# Recognizing a Cupin Surface: A Helical Minibinder Case Study

The target is a cupin domain-containing protein from Paraburkholderia.

Target sequence: MTIEQVEVVSFGSVIVGSNEAQGIRHSLLSPASNKLLSLTHTTMEPGASAGEELYPMFCESQTAYVLKGKIRIQFSNKVVDLNAGDAITFPGREPHTYHNLDGSKSAELIWVMVPSVGR

Starting binder, 63 residues: EGKYSPEEVATELAELVEQILFNLRYSAEKDGITLEEMMARPDAKKFMKYRFRQFARLYLGIN

All structures and outcomes here are computed: a structure prediction model's interface score, not a laboratory assay, decides how each design is judged.

## Around F58, R93 and the 117–119 loop

Trial 1 applied two edits to the starting design, the first template (the running best): D31T in helix 1 and D43P in helix 3. The pair was expected to reduce affinity severely, and the template stayed. D31 had formed a salt bridge with target R93, and D43 had rested against target F58. The model no longer placed the binder reliably, so new contacts cannot be read. Threonine has no charge to offer R93, which may be part of the reason.

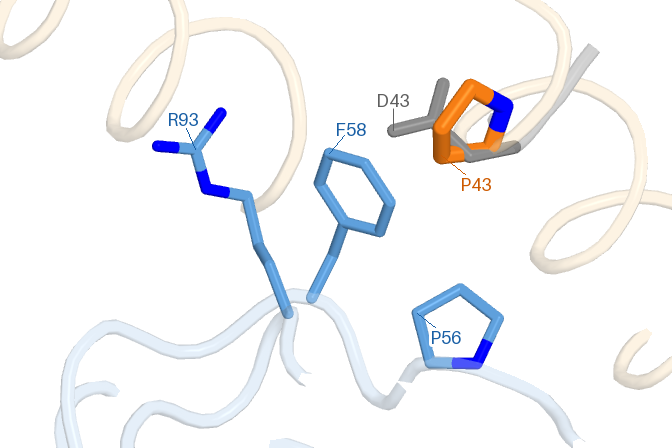
Close-up of D43P near target residues P56, F58 and R93, with the old side chain in gray, the new one in orange and the target in blue. These views use one predicted model apiece and draw its polar contacts as dashes; the discussion ignores those that don't recur across predictions.

Trial 2 combined S27K in helix 1 with R51W in helix 3. The calculation strongly disfavored it, so the template was kept. S27 had sat against target F58, while R51's side chain had hydrogen-bonded to the backbone of target V117 and R119. Again no trustworthy pose emerged. Tryptophan is bulky and cannot replace arginine's charge, a plausible but unproven cause, since S27K came with it.

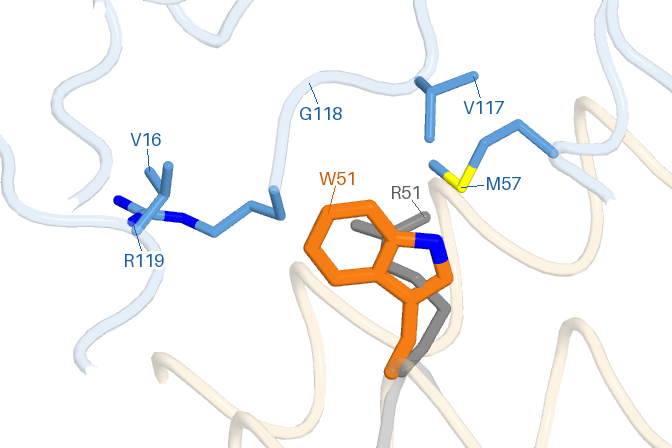
Close-up of R51W, laid onto the earlier design's pose, near target residues V16, M57, V117, G118 and R119.

Trial 3 made three leucines: S27L in helix 1, and A44L and R57L in helix 3. It ranked level with the template, which was not replaced. L27 reached beyond F58 to target C59, E60 and R93; L44 stayed on F58 and L57 on target N19. Meanwhile binder N23 lost its contacts with the side chains of F58 and V117. The added greasy surface was perhaps offset by that loss.

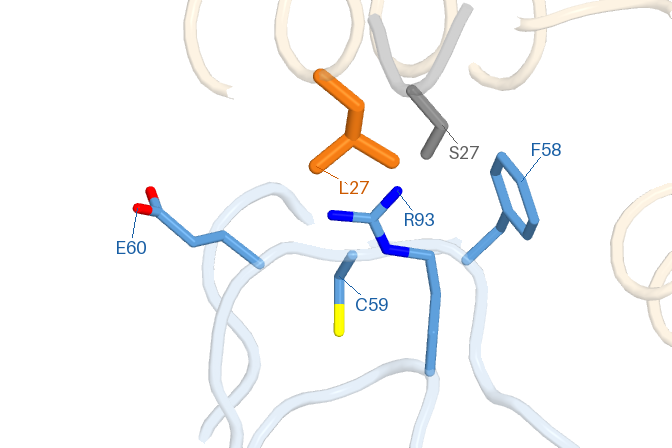
Close-up of S27L near target residues F58, C59, E60 and R93.

## The K35–P115 edge and the 55–58 loop

Trial 4 joined E12R and Q19M, both in helix 1, to F47S in helix 3. Predicted affinity fell sharply, and the template stood. E12 had paired with target R119; Q19 had hydrogen-bonded to target K35 and the backbone of S116; F47 had covered target P56, M57, F58 and V117. No dependable pose remained. R12 would bring like charge toward R119, a likely handicap, though the three edits cannot be separated.

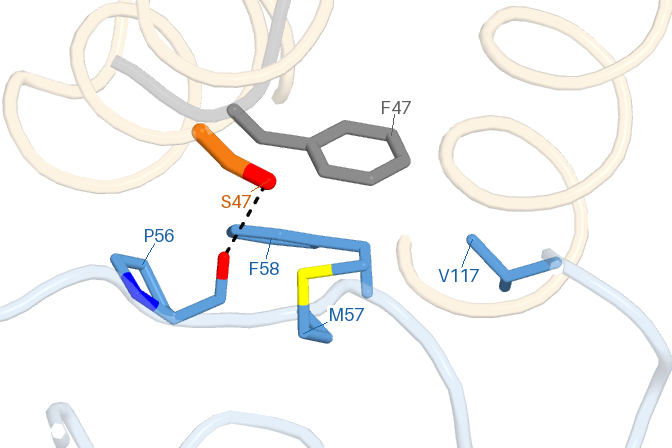
Close-up of F47S near target residues P56, M57, F58 and V117.

Trial 5 paired F22W in helix 1 with A44L in helix 3. In silico it underperformed the template by a wide margin and was dropped. F22 had lain against target K35 and P115, and A44 against F58, but the new complex had no reliable arrangement. Because A44L had been tolerated in Trial 3, suspicion falls on F22W; tryptophan may simply be too large there.

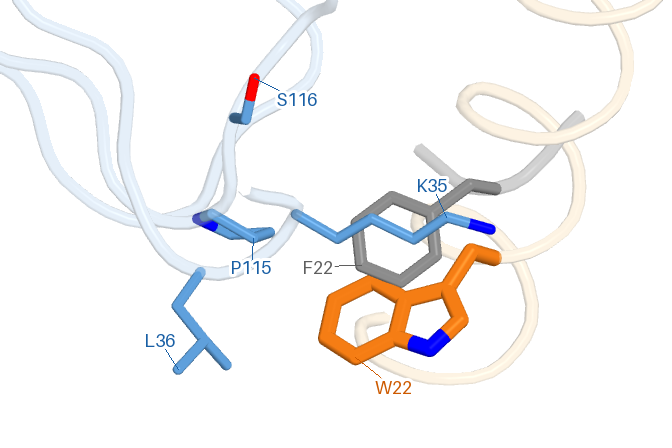
Close-up of F22W near target residues K35, L36, P115 and S116.

Trial 6 tried F22L in helix 1 with R51A in helix 3. It ranked lower than the template, which remained. L22 kept K35 but lost P115, and A51 had no steady contact where R51 had bonded to the backbone of V117 and R119. Binder Y50 gained a hydrogen bond to the R119 backbone, evidently too little to compensate. Both new side chains are smaller, so lost contact area is the likely reason.

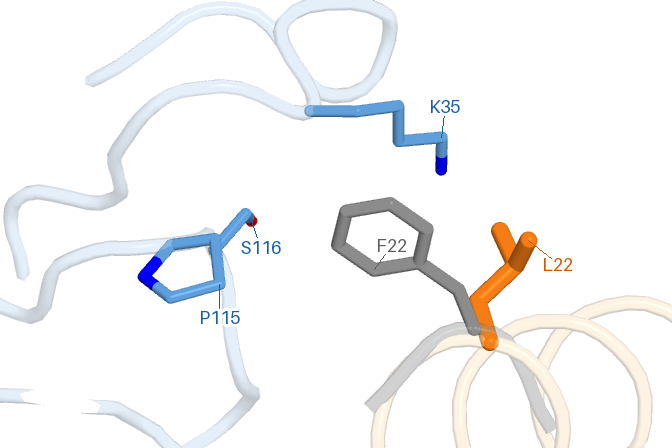
Close-up of F22L near target residues K35, P115 and S116.

Trial 7 introduced F22D in helix 1, with F47I and R57Y in helix 3. The calculation disfavored the set heavily, leaving the template unchanged. The original residues had covered K35 and P115 (F22), the P56–F58 stretch and V117 (F47), and N19 (R57). The model found no convincing placement for the new trio. Two aromatic rings were lost from greasy contacts, which probably hurt, but the share of each edit is unknown.

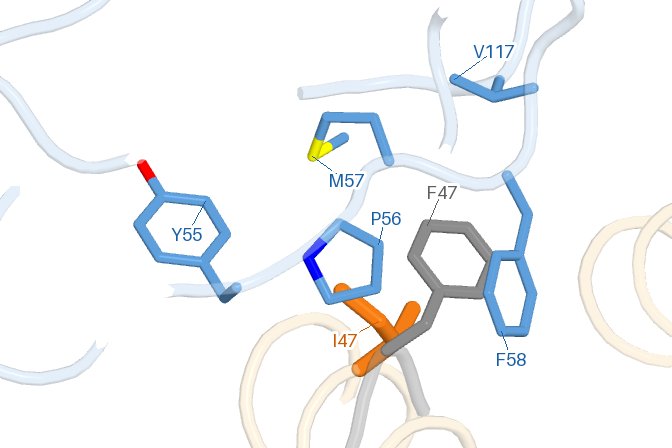
Close-up of F47I near target residues Y55, P56, M57, F58 and V117.

## E60, R119 and the start of helix 3

Trial 8 changed L16T and Y26W in helix 1 and R51M in helix 3. It outperformed the template in silico, so all three edits were carried forward. W26 kept Y26's contact with P115 and added target E60. M51 gave up hydrogen bonds to the backbone of V117 and R119 but lay against both residues. T16, like L16, only grazed R119. The wider aromatic surface of tryptophan may have helped, though the edits were not tested apart.

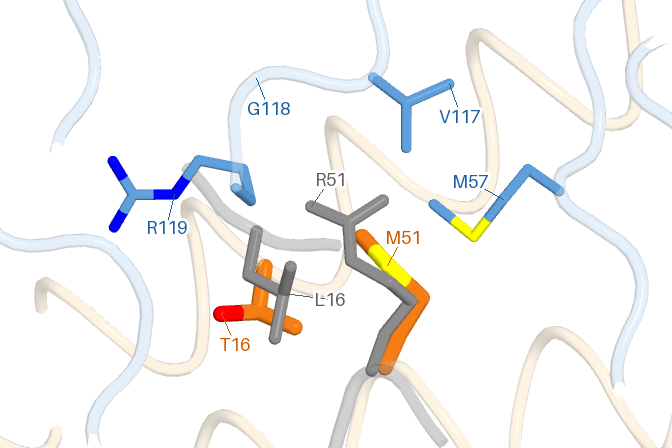
Close-up of R51M and L16T near target residues M57, V117, G118 and R119.

Trial 9 made D43E and K46N, both in helix 3. A large drop in predicted affinity followed, and the template was retained. In this template D43 formed a salt bridge with R93 as well as touching F58; E43 kept only F58. K46 had hydrogen-bonded to the backbone of target L54 and rested on P56, whereas N46 made only faint contact. Asparagine is shorter and uncharged, which probably weakened this edge.

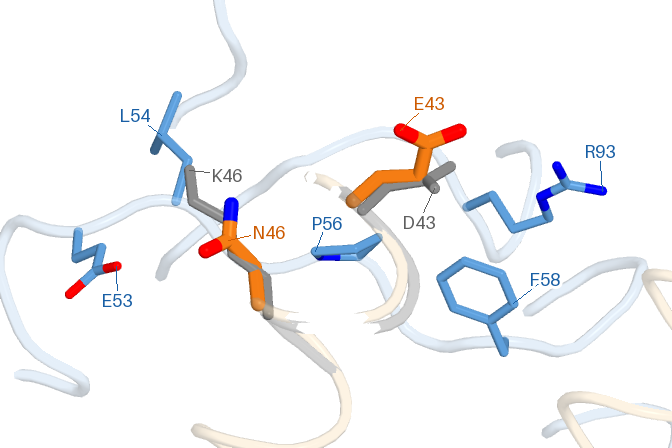
Close-up of D43E and K46N near target residues E53, L54, P56, F58 and R93.

Trial 10 tested F47W with M51L, again in helix 3. The pair ranked far below the template and was not kept. W47 held every target residue F47 had touched: P56, M57, F58 and V117. L51, however, lost V117 and R119 and only brushed G118, while K46 swapped P56 for a salt bridge with target E53. The lost contacts at 51 are a reasonable explanation, but W47's bulk cannot be excluded.

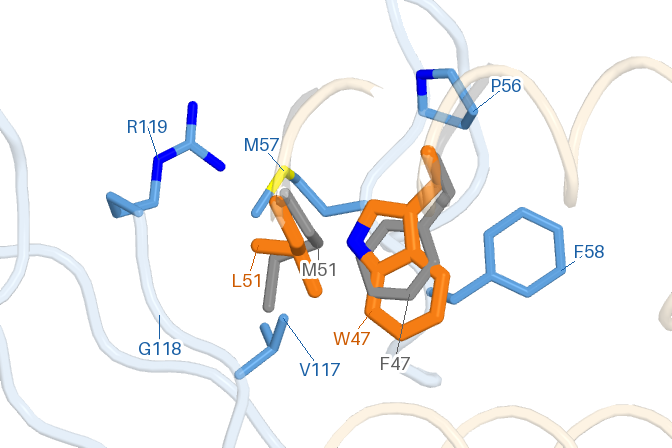
Close-up of F47W and M51L near target residues P56, M57, F58, V117, G118 and R119.

Trial 11 combined T16V in helix 1, R41E in the loop before helix 3, and D43E in helix 3. It was expected to reduce affinity, and the template held. R41 had placed like charge near R93, yet E41 formed no steady contact in its place. E43 kept F58 but lost D43's salt bridge with R93, the likeliest cost. V16 touched nothing consistently.

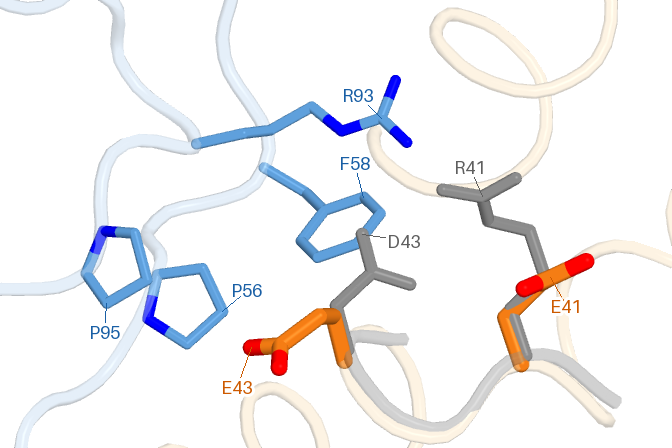
Close-up of D43E and R41E near target residues P56, F58, R93 and P95.

## Helix 1 along K35, P115 and E60

Trial 12 placed F22M and K30P in helix 1. The prediction was much poorer than for the template, which stayed. F22 had covered K35 and P115, and K30 had lain along E60; afterward no confident position could be assigned. Proline commonly disrupts a helix and also removes lysine's charge, so K30P may account for much of the damage, with F22M's part unresolved.

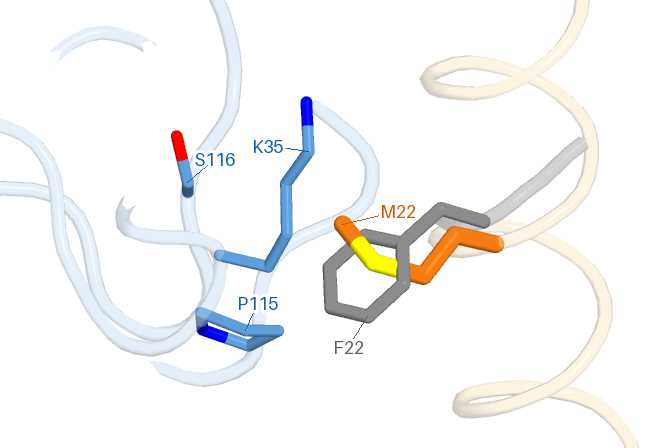
Close-up of F22M near target residues K35, P115 and S116.

Trial 13 changed E1S at the binder's loose start and R57Q in helix 3. The calculation favored this version, and both edits entered the template. Q57 kept R57's place against N19 and added a hydrogen bond to it, a sensible match between two polar amides. Residue 1 had no steady contact before or after, so the contacts say nothing about its contribution.

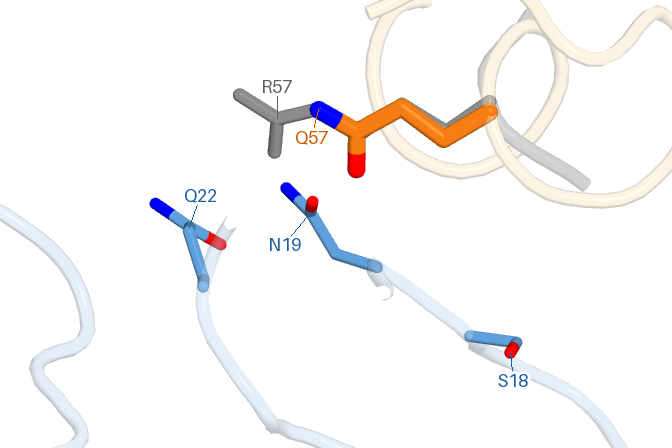
Close-up of R57Q near target residues S18, N19 and Q22.

Trial 14 brought together F22Y and D31E in helix 1 and M38V in helix 2. It ranked lower, so the template was unchanged. Y22 retained K35 and P115 and added a hydrogen bond to the K35 backbone, while E31 preserved the salt bridge with R93. V38 nearly lost F58, which M38 had covered. Valine's smaller side chain is thus a plausible source of the loss.

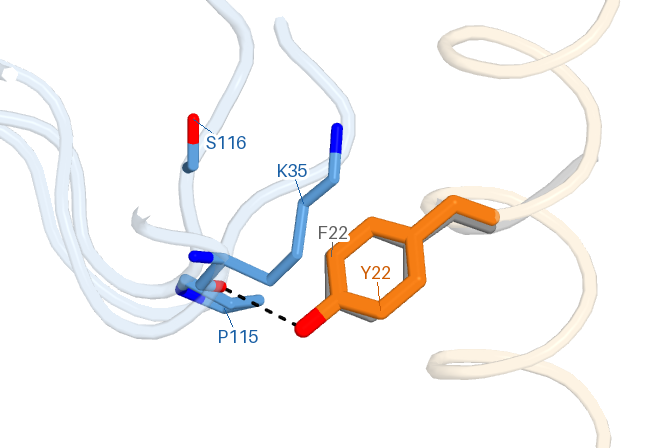
Close-up of F22Y near target residues K35, P115 and S116.

Trial 15 used K30L in helix 1 and A44P in helix 3. Predicted affinity declined, and the edits were discarded. L30 still lay against E60 and P44 against F58. D43 lost its salt bridge with R93, while K49 gained one with E53. Leucine cannot answer the negative charge of E60, a likely drawback, though proline within helix 3 could matter too.

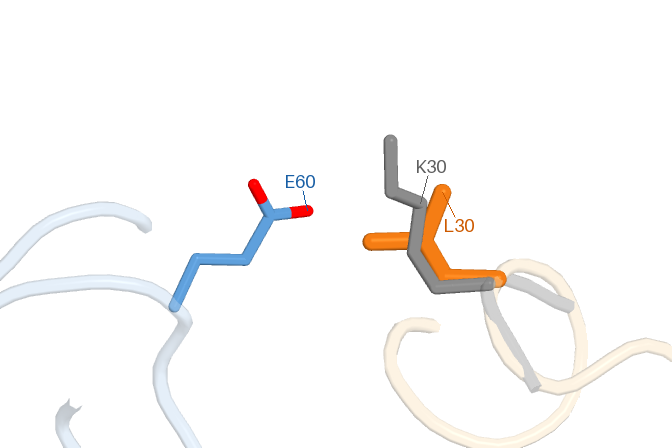
Close-up of K30L near target residue E60.

Trial 16 set N23F beside D31E in helix 1. The outcome was a severe predicted loss, and the template was kept. N23's side chain had hydrogen-bonded to the backbone of F58 and S116 and touched F58 and V117; D31 had paired with R93. No reliable pose survived. Since D31E had kept its salt bridge in Trial 14, N23F is the likelier culprit: phenylalanine cannot make those hydrogen bonds.

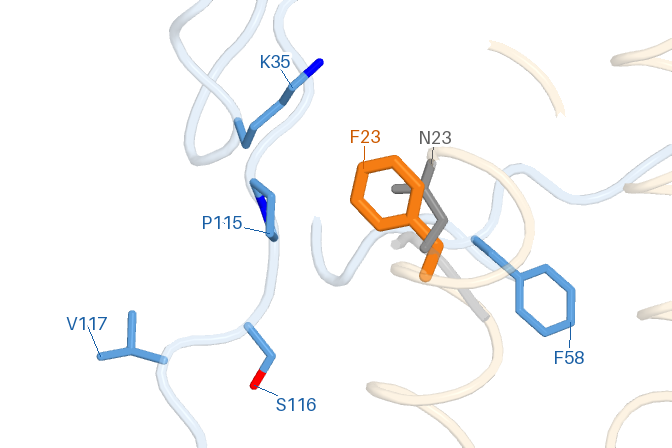
Close-up of N23F near target residues K35, F58, P115, S116 and V117.

## From F58 outward to P56 and H26

Trial 17 combined S27Y in helix 1 with D43I and Q54G in helix 3. It fell far behind the template in silico and was rejected. Y27 gained contact with C59, E60 and R93, plus hydrogen bonds to the backbone of C59 and E60. But W26 lost its hydrogen bond to E60, K30 left E60, and I43 could not keep D43's salt bridge with R93. New contacts at 27 apparently came at its neighbors' expense.

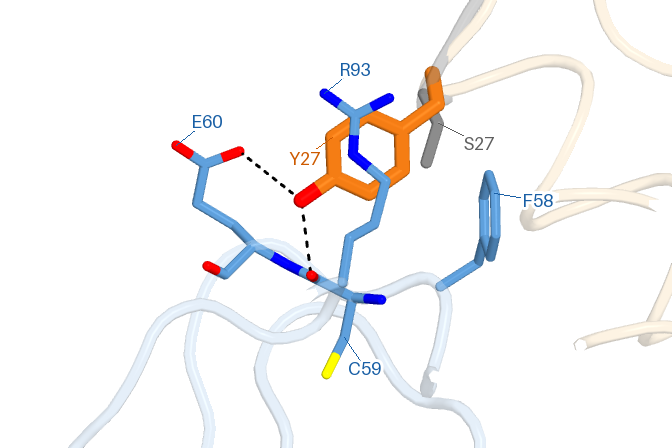
Close-up of S27Y near target residues F58, C59, E60 and R93.

Trial 18 altered F22I and L24Y in helix 1 and Q54E in helix 3. The calculation disfavored it strongly, and the template remained. I22 lost steady contact with K35 and P115. Y24 stayed on F58, and E54 gained a salt bridge with R119, where Q54 had only skimmed target G17 and H26. Losing the aromatic ring at 22 probably outweighed that gain.

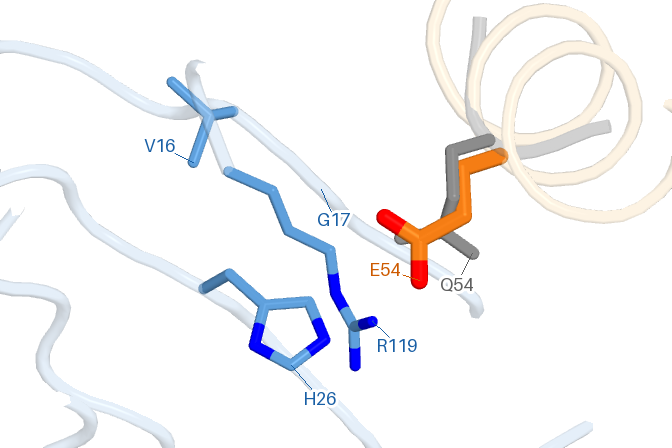
Close-up of Q54E near target residues V16, G17, H26 and R119.

Trial 19 made S27A in helix 1 and K46R in helix 3. It ranked higher than the template, and both edits were adopted. A27 still touched F58, and R46 kept both the positive charge and the contact with P56. W26 spread onto F58 and C59, and K49 gained a salt bridge with E53, although W26's hydrogen bond to E60 and D43's salt bridge with R93 were lost. The small alanine may leave W26 more room.

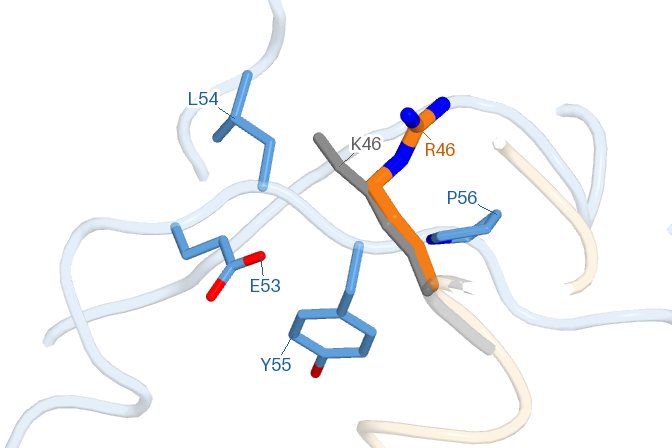
Close-up of K46R near target residues E53, L54, Y55 and P56.

The overall best design is the one from Trial 19. It carries E1S, L16T, Y26W, S27A, K46R, R51M and R57Q, and is expected to bind far more strongly than the starting design.

Final binder: SGKYSPEEVATELAETVEQILFNLRWAAEKDGITLEEMMARPDAKRFMKYMFRQFAQLYLGIN

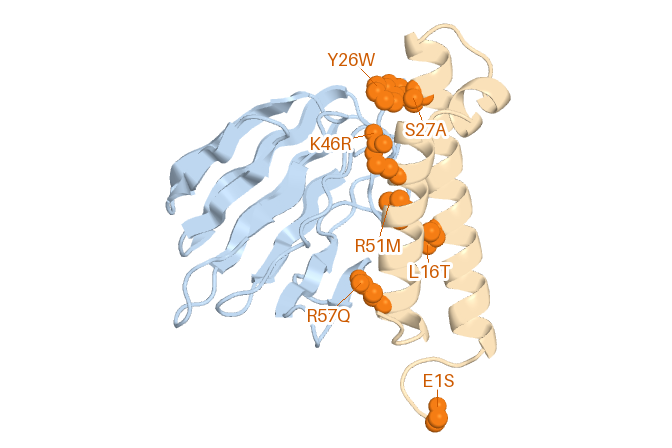
The whole final complex, with the target in pale blue, the binder in pale orange and the side chains that differ from the start as orange spheres.

## What this target wants from a binder

The predictions favor a flat aromatic residue at 22, against K35 and P115. Every replacement tried there came in a losing set; tyrosine kept the contacts, while leucine and isoleucine lost some or all. At 26, tryptophan is favored for its reach across P115, E60 and the F58 region, beside a small residue at 27. F47 appears to anchor the P56–F58 stretch and V117, though its replacements were never tested alone.

Charge and polarity matter around this greasy center. The predictions favor an acid at 31 for R93, a positive residue at 30 for E60, and asparagine at 23 to hydrogen-bond with the backbone of F58 and S116. E12 opposite R119 is worth keeping. At 43, aspartate outlasted glutamate, isoleucine and proline, although its salt bridge with R93 was not always present.

On helix 3, a long positive side chain suits 46, methionine suits 51 beside V117, and glutamine suits 57 beside N19. What the predictions advise against is proline inside the helices, oversized side chains at 27 and 51, and trading a polar partner for a greasy one opposite charge. Most edits were made in company, so these remain leanings rather than rules.